Scientist: The surface this nanobody covers on RecN, a DNA repair protein from Bacillota, spans a helical face and the strands beside it.

The target sequence is: MIHDYEELEKHISKVSHFISKEQGKREKILEQIGEIEKSIIDIQNKIDLLEKVSILLQKTSEYARNQAKVQIESLVTNCLQYIFENNIEFEIEIEELYGKPNAEFYVTTKVDDTIIKTKPEQSRGGGVVDIISLALRIAFLQVHKPKIEGPLILDEPAKHVSEDYIFNVADFLKRTSEMFERQIIMVTHNNHLASIGTNAYRVTMKGTESHVEKITPD

The starting binder is: QVQLQESGGGLEQPGGSLRLSCATSGVTGTITHIGWYRQAPGKQRELVATFGSLGYPKYADFVEGRFTISRDNAKNTVYLQMNGLRPEDTAVYYCHAEVKPPGSFFSDLYWGQGTQVTVSS

A model of the two together, with the target as the first chain:
Amino acid sequence: MIHDYEELEKHISKVSHFISKEQGKREKILEQIGEIEKSIIDIQNKIDLLEKVSILLQKTSEYARNQAKVQIESLVTNCLQYIFENNIEFEIEIEELYGKPNAEFYVTTKVDDTIIKTKPEQSRGGGVVDIISLALRIAFLQVHKPKIEGPLILDEPAKHVSEDYIFNVADFLKRTSEMFERQIIMVTHNNHLASIGTNAYRVTMKGTESHVEKITPD
Amino acid sequence: QVQLQESGGGLEQPGGSLRLSCATSGVTGTITHIGWYRQAPGKQRELVATFGSLGYPKYADFVEGRFTISRDNAKNTVYLQMNGLRPEDTAVYYCHAEVKPPGSFFSDLYWGQGTQVTVSS
Repeated sequence: MIHDYEELEKHISKVSHFISKEQGKREKILEQIGEIEKSIIDIQNKIDLLEKVSILLQKTSEYARNQAKVQIESLVTNCLQYIFENNIEFEIEIEELYGKPNAEFYVTTKVDDTIIKTKPEQSRGGGVVDIISLALRIAFLQVHKPKIEGPLILDEPAKHVSEDYIFNVADFLKRTSEMFERQIIMVTHNNHLASIGTNAYRVTMKGTESHVEKITPD
Repeated sequence: QVQLQESGGGLEQPGGSLRLSCATSGVTGTITHIGWYRQAPGKQRELVATFGSLGYPKYADFVEGRFTISRDNAKNTVYLQMNGLRPEDTAVYYCHAEVKPPGSFFSDLYWGQGTQVTVSS
């Protein structure tokens, strides 16, 4: 039997605070799980792109395969060096696996005369993977026969690229659209990327409805 | 109008040496890669050695330290010094270059006509 009403009230309050604290921990963990799941999807999409390039190289003749390999390597490398202003090289190694050509992708960095070669997914910058994915998509559209028509559609391009390099990304996208005469349609939360658009639209939520507003470009 | 002209091939004995040269001309823009490939009869063309965009030399595993790539920018020439030649080094050796035109993100690929290297057994 509780000897004092005040002691019972303290126990109830203590249990209530504990439950609230544990509920807050649960909500935070669920939020973190959701963020990780979104990141997994982004990585999966990049893996799918790499697989499509590998299949392209596997199905072409030896001569055409070597030409496509060189063009893809050069575009991706030039893009990486243009955006990051750094000693980065993208390489494709073609080898036989079970009697079929197989392509492996590598990133090589030169730091103080040291050469570091890694897989793209194991590189230290998520921004590097973002740029490789972007450049591969562009290269695939330009190298593929028959020619693929239509716009380049980008979902949150360069989202892991630091603000130090985002202007270089914006300039690269503008020049790519002009050089290849291909429309680029992108969705982004980054104001610098949004500012390079010929036409820009902002989508906002008002209650349960989406509202679209045209934005005057800079 | 980029032109690649190989020279220096020939017949050699096992353990011997040859020096291949590749003169480049007509380059407008930047040479991003330059080096050597080879093709033996009935085999696919394969990388031997190249200078890439990072400026360091890269060699195929089968080279095993026997070959050295170098260049003389004053002569617009790249060299392949081949030492410790083996019968399996017998092939046509091709100079290759990747050239990026000014203001482009794409490189164009160029090949020489090849020079025969034969190592007698």

What does that surface offer?

Colleague: The target's helices present nonpolar side chains such as Val70, Leu75 and Phe180, while its strands carry acidic Glu89 and Glu91. All structures and binding outcomes here are computed predictions, not measurements. Numbering runs sequentially along each chain, with no antibody scheme. Each round makes substitutions in the parent sequence, meaning the best binder so far.

Scientist: Does L109F sacrifice binding strength?

Colleague: No, predicted strength improves, and L109F is kept. In CDR3, Leu109 rests against target Val70, and so does Phe109. The broader aromatic ring plausibly covers that nonpolar spot better. Binder Lys100 also gains contact with target Asn78.

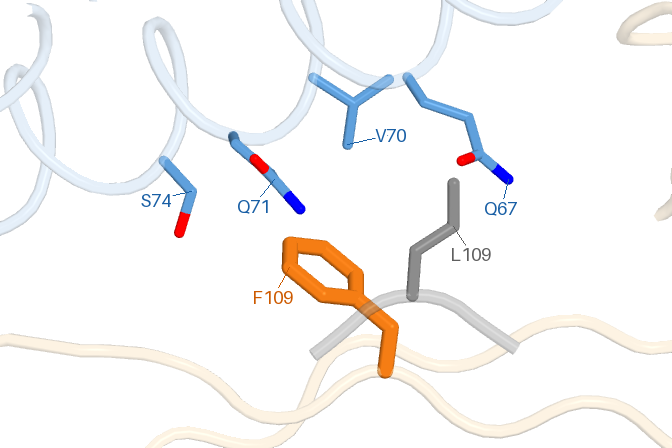
L109F near target Val70 and Gln71, with the old side chain gray, the new one orange and target residues blue. In every panel, a dashed line is a polar contact in that particular model; the discussion ignores those that don't recur across predictions.

Scientist: Compared with the parent sequence, does H33R improve binding?

Colleague: Yes, predicted binding improves, so H33R is carried forward. In CDR1, His33 hydrogen-bonds to target Glu89. Arg33 instead forms a salt bridge with target Glu73 and a hydrogen bond to the Val70 backbone. Its length and positive charge seem suited to reaching that helix. Binder Tyr56 also gains a hydrogen bond to target Glu91.

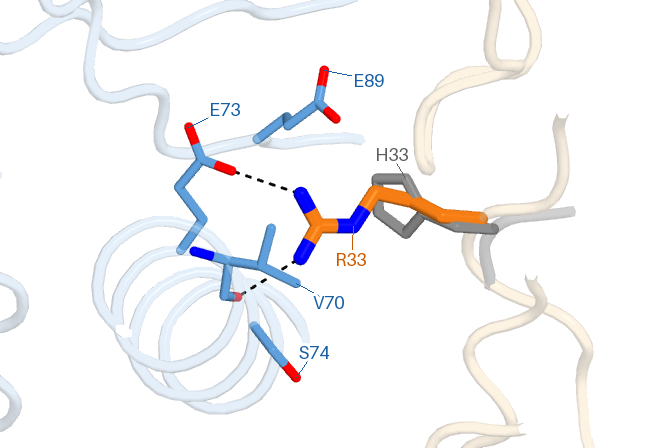
H33R with target Val70, Glu73 and Glu89.

Scientist: Which way does S53E+L54V+E98Q shift affinity?

Colleague: Downward; predicted affinity drops sharply. In CDR2, Ser53 hydrogen-bonds to target Glu89, whereas Glu53 only grazes target Gln81, perhaps repelled by the nearby acid. The shorter Val54 loses target Ile88, while Gln98 in CDR3 keeps the hydrogen bond to target Ser74. Their separate effects are unresolved.

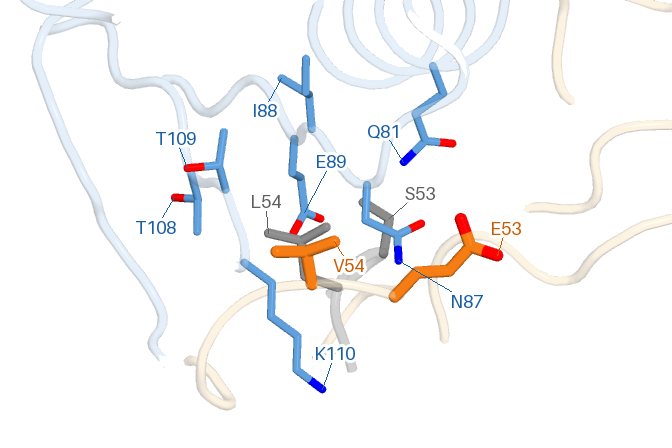
L54V and S53E with target Gln81, Ile88 and Glu89.

Scientist: Does S53L cost binding strength?

Colleague: Yes, predicted strength falls. Leu53 lies against target Glu73, Thr77 and Glu89, but gives up serine's hydrogen bonds to Glu89. A nonpolar side chain is probably a poor match for these polar neighbors.

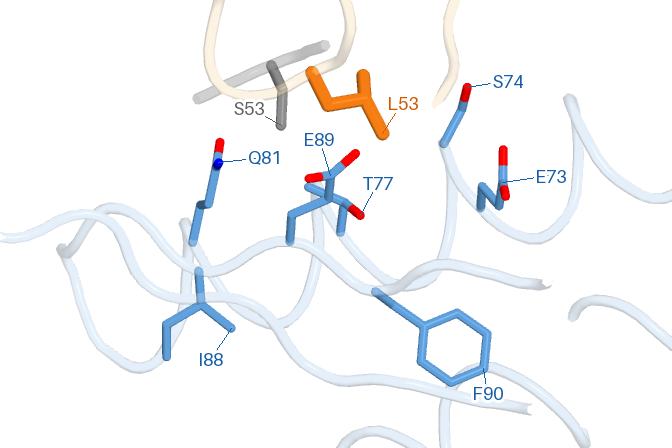
S53L with target Glu73, Thr77 and Glu89.

Scientist: Does G52R+S107H+F109M bind better than the parent sequence?

Colleague: No, predicted binding declines greatly. In CDR2, Gly52 hardly reaches the target, while Arg52 forms salt bridges with its Glu73, Glu89 and Glu91. In CDR3, His107 and Met109 retain their predecessors' partners. Binder Arg33 and Gln44 lose hydrogen bonds to the target backbone, but the contacts don't readily explain so large a decline.

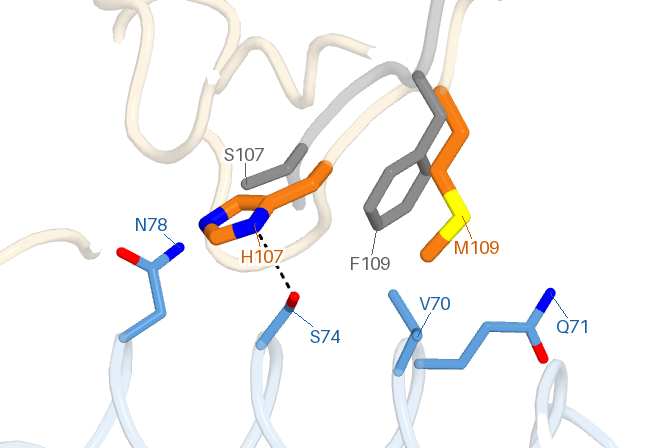
S107H and F109M with target Val70, Gln71, Ser74 and Asn78.

Scientist: Predict how L54M+F105L+F106D shifts affinity.

Colleague: Steeply downward in the prediction, with no reliable bound arrangement. In the parent sequence, Leu54 sits on the target's strands, while CDR3's Phe105 and Phe106 cover a patch including target Leu75, Phe172, Met179 and Phe180. Removing both rings and adding a charge there is probably costly, though no substitution is isolated.

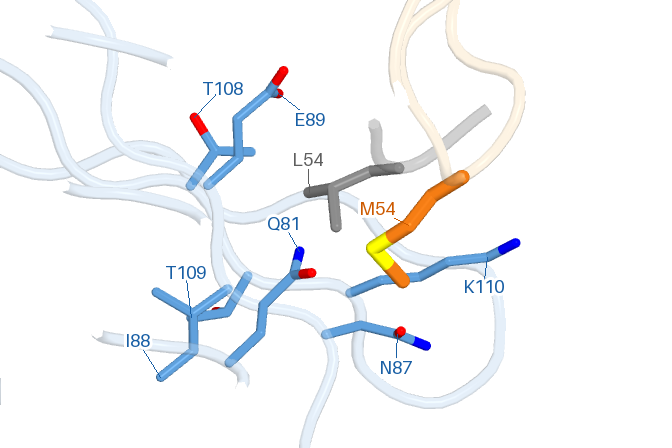
L54M, laid onto the earlier design's pose, with target Asn87, Glu89 and Thr108.

Scientist: Does G52I sacrifice binding strength?

Colleague: Yes, modelled binding weakens. Ile52 presses against target Glu89, which glycine only brushes, but binder Arg33, Gln44 and Tyr56 lose hydrogen bonds. Nonpolar bulk beside an acid may nudge the binder out of place.

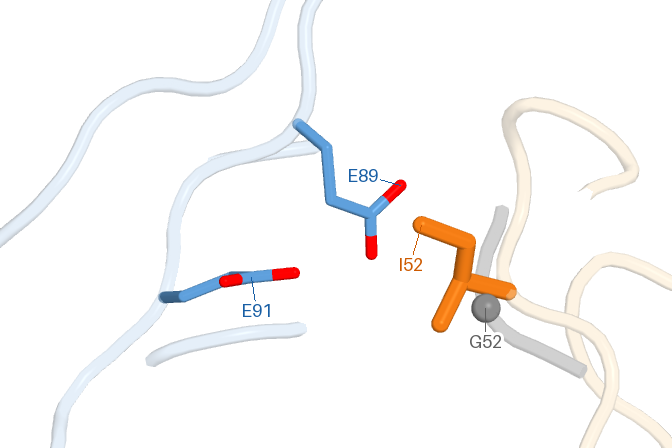
G52I with target Glu89 and Glu91.

Scientist: Against the parent sequence, does F109R improve binding?

Colleague: No, predicted binding is far weaker. Arg109 trades the ring's packing against target Val70 and Gln71 for a hydrogen bond to target Gln67, and binder Arg33 loses its bond to the Val70 backbone. A polar contact apparently cannot replace the nonpolar cover.

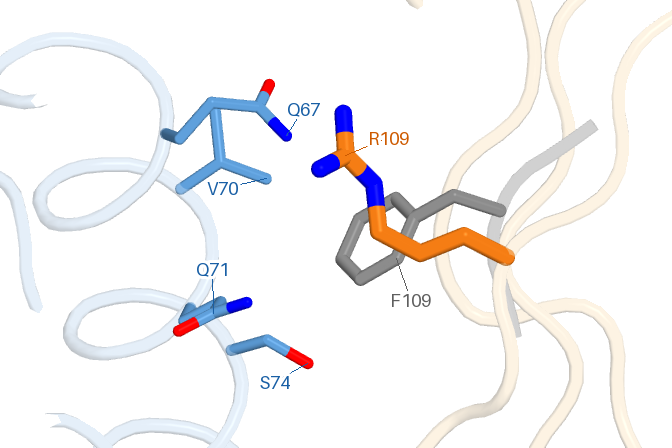
F109R with target Gln67, Val70 and Gln71.

Scientist: In which direction does L54G+E98V+F109L move affinity?

Colleague: Downward; expected affinity drops a long way. Gly54 gives up leucine's packing on the target's strands, and Val98 cannot make glutamate's hydrogen bond to target Ser74. Leu109 still meets target Val70 and Gln71, but reverses an earlier gain. Each may contribute.

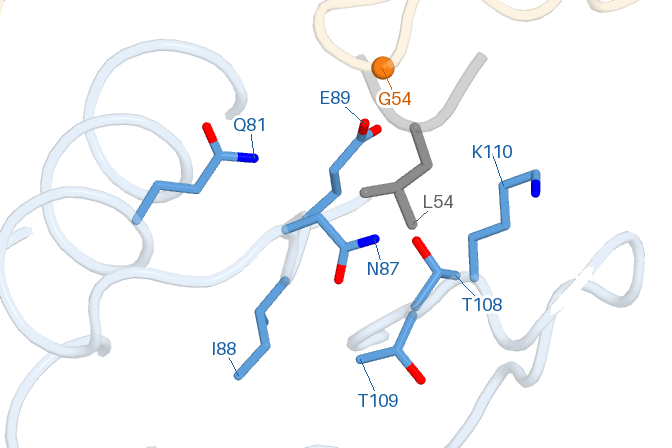
L54G with target Asn87, Glu89 and Thr108.

Scientist: Does S53Q give up binding strength?

Colleague: No, predicted strength is about preserved, and the parent sequence stays. Gln53 keeps the backbone hydrogen bond to target Glu89, while its side chain bonds to target Thr77 instead. Binder Tyr56 loses its bond to target Glu91. A neutral polar residue seems acceptable here.

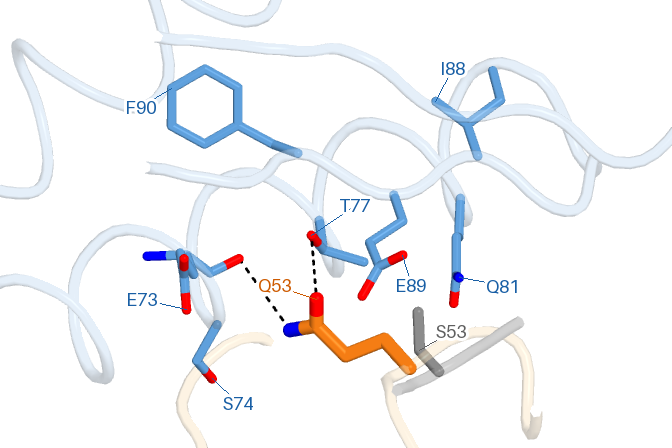
S53Q with target Thr77 and Glu89.

Scientist: Is binding improved in the Y56K+F105V+S107I version?

Colleague: No, predicted binding declines severely, and no dependable complex emerges. In the parent sequence, CDR2's Tyr56 bonds to target Glu91, Phe105 fills the nonpolar patch, and Ser107 bonds to target Ser74 and Asn78. Disturbing these separate footholds together may leave too little support.

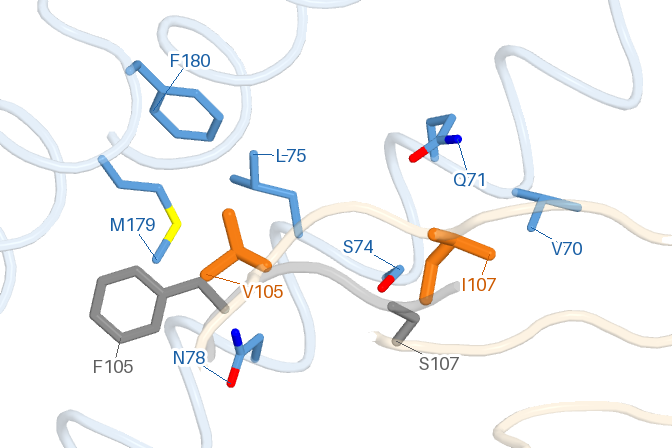
F105V and S107I with target Ser74, Asn78 and Met179.

Scientist: Which way does L54D shift affinity?

Colleague: Downward; computed affinity falls sharply, and the binder cannot be placed with confidence. Leu54 nestles among target Asn87, Ile88, Glu89, Thr108 and Thr109. Aspartate offers less nonpolar surface and would put a negative charge beside Glu89, and both probably hurt.

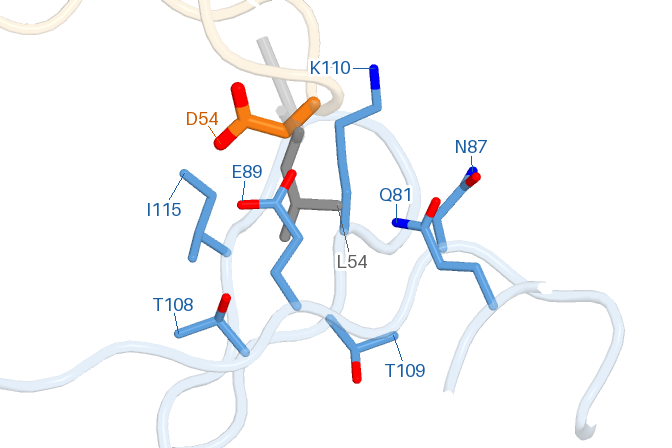
L54D with target Asn87, Glu89 and Thr108.

Scientist: Does L54N+F105V+F106Y sacrifice binding strength?

Colleague: Yes, predicted strength drops. Asn54 makes a backbone hydrogen bond to target Glu89 but loses leucine's other partners, and Val105 no longer reaches target Met179. Tyr106 keeps the ring's contacts, adding target Phe172 and a hydrogen bond to target Thr176. The losses seem to outweigh those additions.

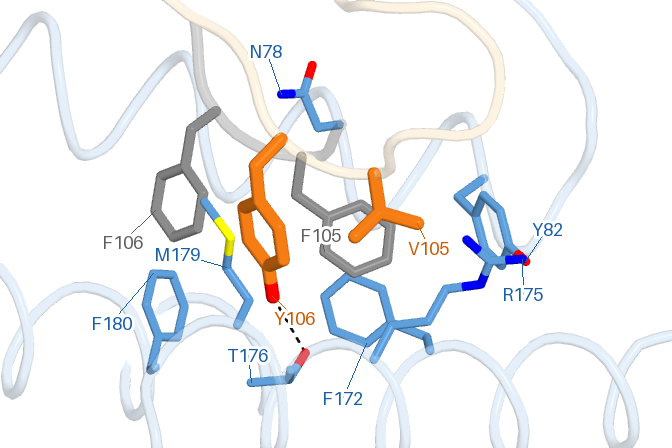
F106Y and F105V with target Phe172, Thr176 and Met179.

Scientist: Compared with the parent sequence, does S53E+K58Y+F106N bind better?

Colleague: No, predicted binding is much poorer, with no trustworthy pose. Glu53 would bring an acid toward target Glu89, and Tyr58 in CDR2 cannot form lysine's salt bridges with target Glu89 and Glu91. Asn106 replaces a ring on the nonpolar patch. Any of these could matter.

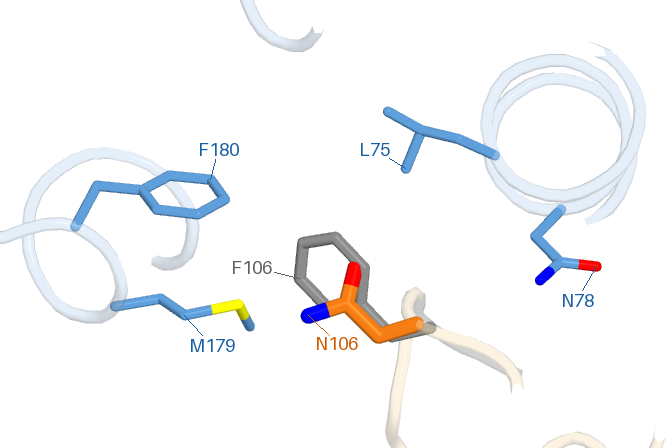
F106N, laid onto the earlier design's pose, with target Leu75, Met179 and Phe180.

Scientist: Predict the direction of the affinity shift for G52K+S53N+K100R.

Colleague: Upward; predicted affinity rises, and this becomes the parent sequence. Unlike glycine, Lys52 forms salt bridges with target Glu73 and Glu89. Asn53 keeps the backbone bond to Glu89 and adds a hydrogen bond to target Gln81. In CDR3, where Lys100 only leans on target Asn78, Arg100 hydrogen-bonds to both Asn78 and Gln81. Binder Lys58 loses its salt bridges, yet the combination seems to suit this acidic, polar surface. No substitution can be credited alone.

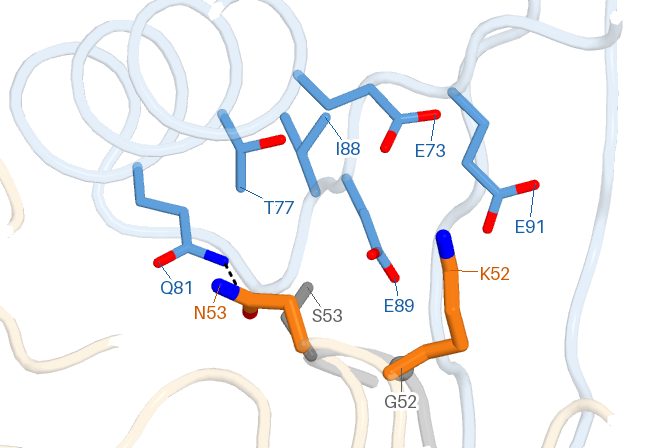
S53N and G52K with target Glu73, Gln81 and Glu89.

Scientist: Does K52G+R100L+G103D cost binding strength?

Colleague: Yes, modelled strength declines. Gly52 forfeits lysine's salt bridges, and Leu100 touches target Asn78 without arginine's hydrogen bonds. In CDR3, Gly103 has a backbone hydrogen bond to target Arg175, whereas Asp103 scarcely meets that residue despite their opposite charges.

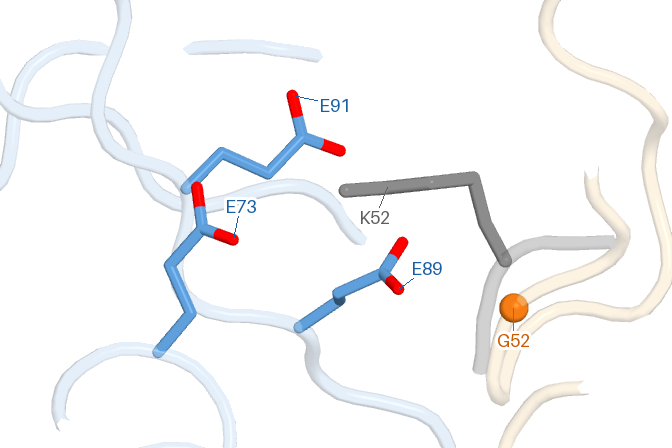
K52G with target Glu73, Glu89 and Glu91.

Scientist: Does F106L improve binding over the parent sequence?

Colleague: No, predicted binding is on a par, so Phe106 stays. Leu106 loses target Leu75 but still meets Met179 and Phe180, suggesting that a smaller nonpolar side chain suffices. Binder Arg33 loses its bond to the target Val70 backbone without evident cost.

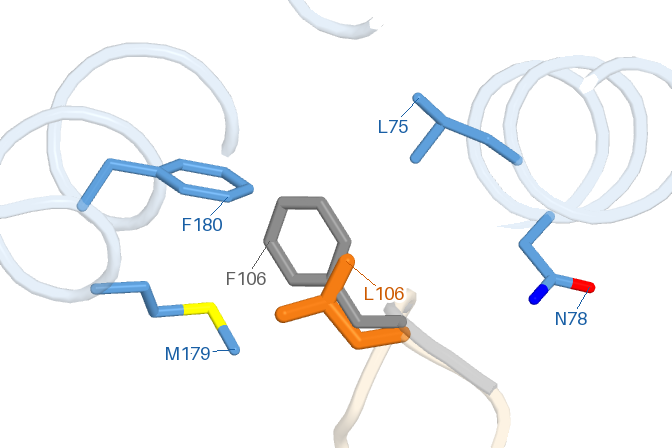
F106L with target Leu75, Met179 and Phe180.

Scientist: Which way does F109D move affinity?

Colleague: Downward; predicted affinity drops greatly. Phe109 covers target Val70 and Gln71, whereas Asp109 makes no lasting contact, and binder Arg33, Lys52 and Asn53 also shed contacts. As with arginine, charge seems ill suited to this spot.

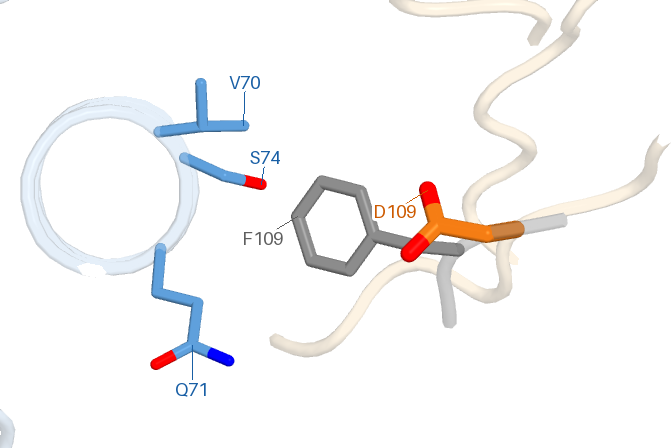
F109D with target Val70, Gln71 and Ser74.

Scientist: Which design is best overall?

Colleague: The one carrying H33R+G52K+S53N+K100R+L109F. It is predicted to bind far better than the start, with a confidently modelled interface.

Its sequence is: QVQLQESGGGLEQPGGSLRLSCATSGVTGTITRIGWYRQAPGKQRELVATFKNLGYPKYADFVEGRFTISRDNAKNTVYLQMNGLRPEDTAVYYCHAEVRPPGSFFSDFYWGQGTQVTVSS

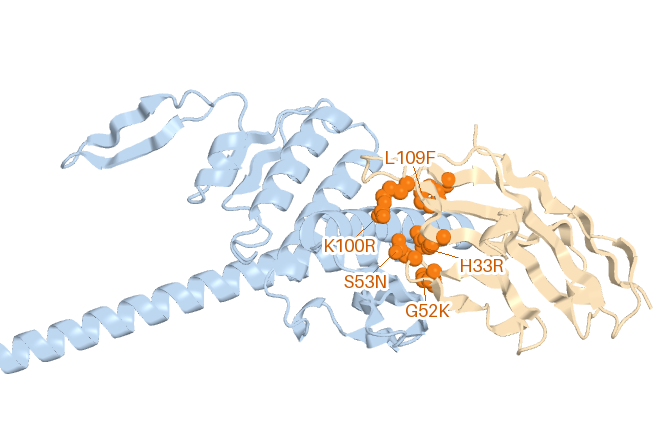
The final complex, target pale blue and binder pale orange, with side chains that differ from the start as orange spheres.

Scientist: What does this target want from a binder?

Colleague: On the helices, the predictions favor nonpolar cover from CDR3: Phe109 over target Val70, and phenylalanine or leucine at 106 against target Met179 and Phe180. Binder Phe105, against target Phe172 and Met179, also looks important, though it is never changed alone. On the strands, they favor keeping the packing of binder Leu54.

Between those patches, they favor positive charges and hydrogen bonding. Binder Arg33 and Lys52 pair with target Glu73, and Lys52 also with target Glu89. Position 53 suits a neutral polar side chain, while binder Arg100 and Ser107 bond to target Asn78 and binder Tyr56 to target Glu91. Support for Lys52, Asn53 and Arg100 comes only from combined substitutions.

The predictions disfavor either charge at binder position 109, aspartate at 54, and branched nonpolar residues at 52 or 53. Rounds containing Glu53, Asp106 or Asn106 also fare badly, though always alongside other changes. Extra salt bridges are no guarantee, as the round containing Arg52 shows, so the favored approach is to add polar partners while keeping the nonpolar contacts intact.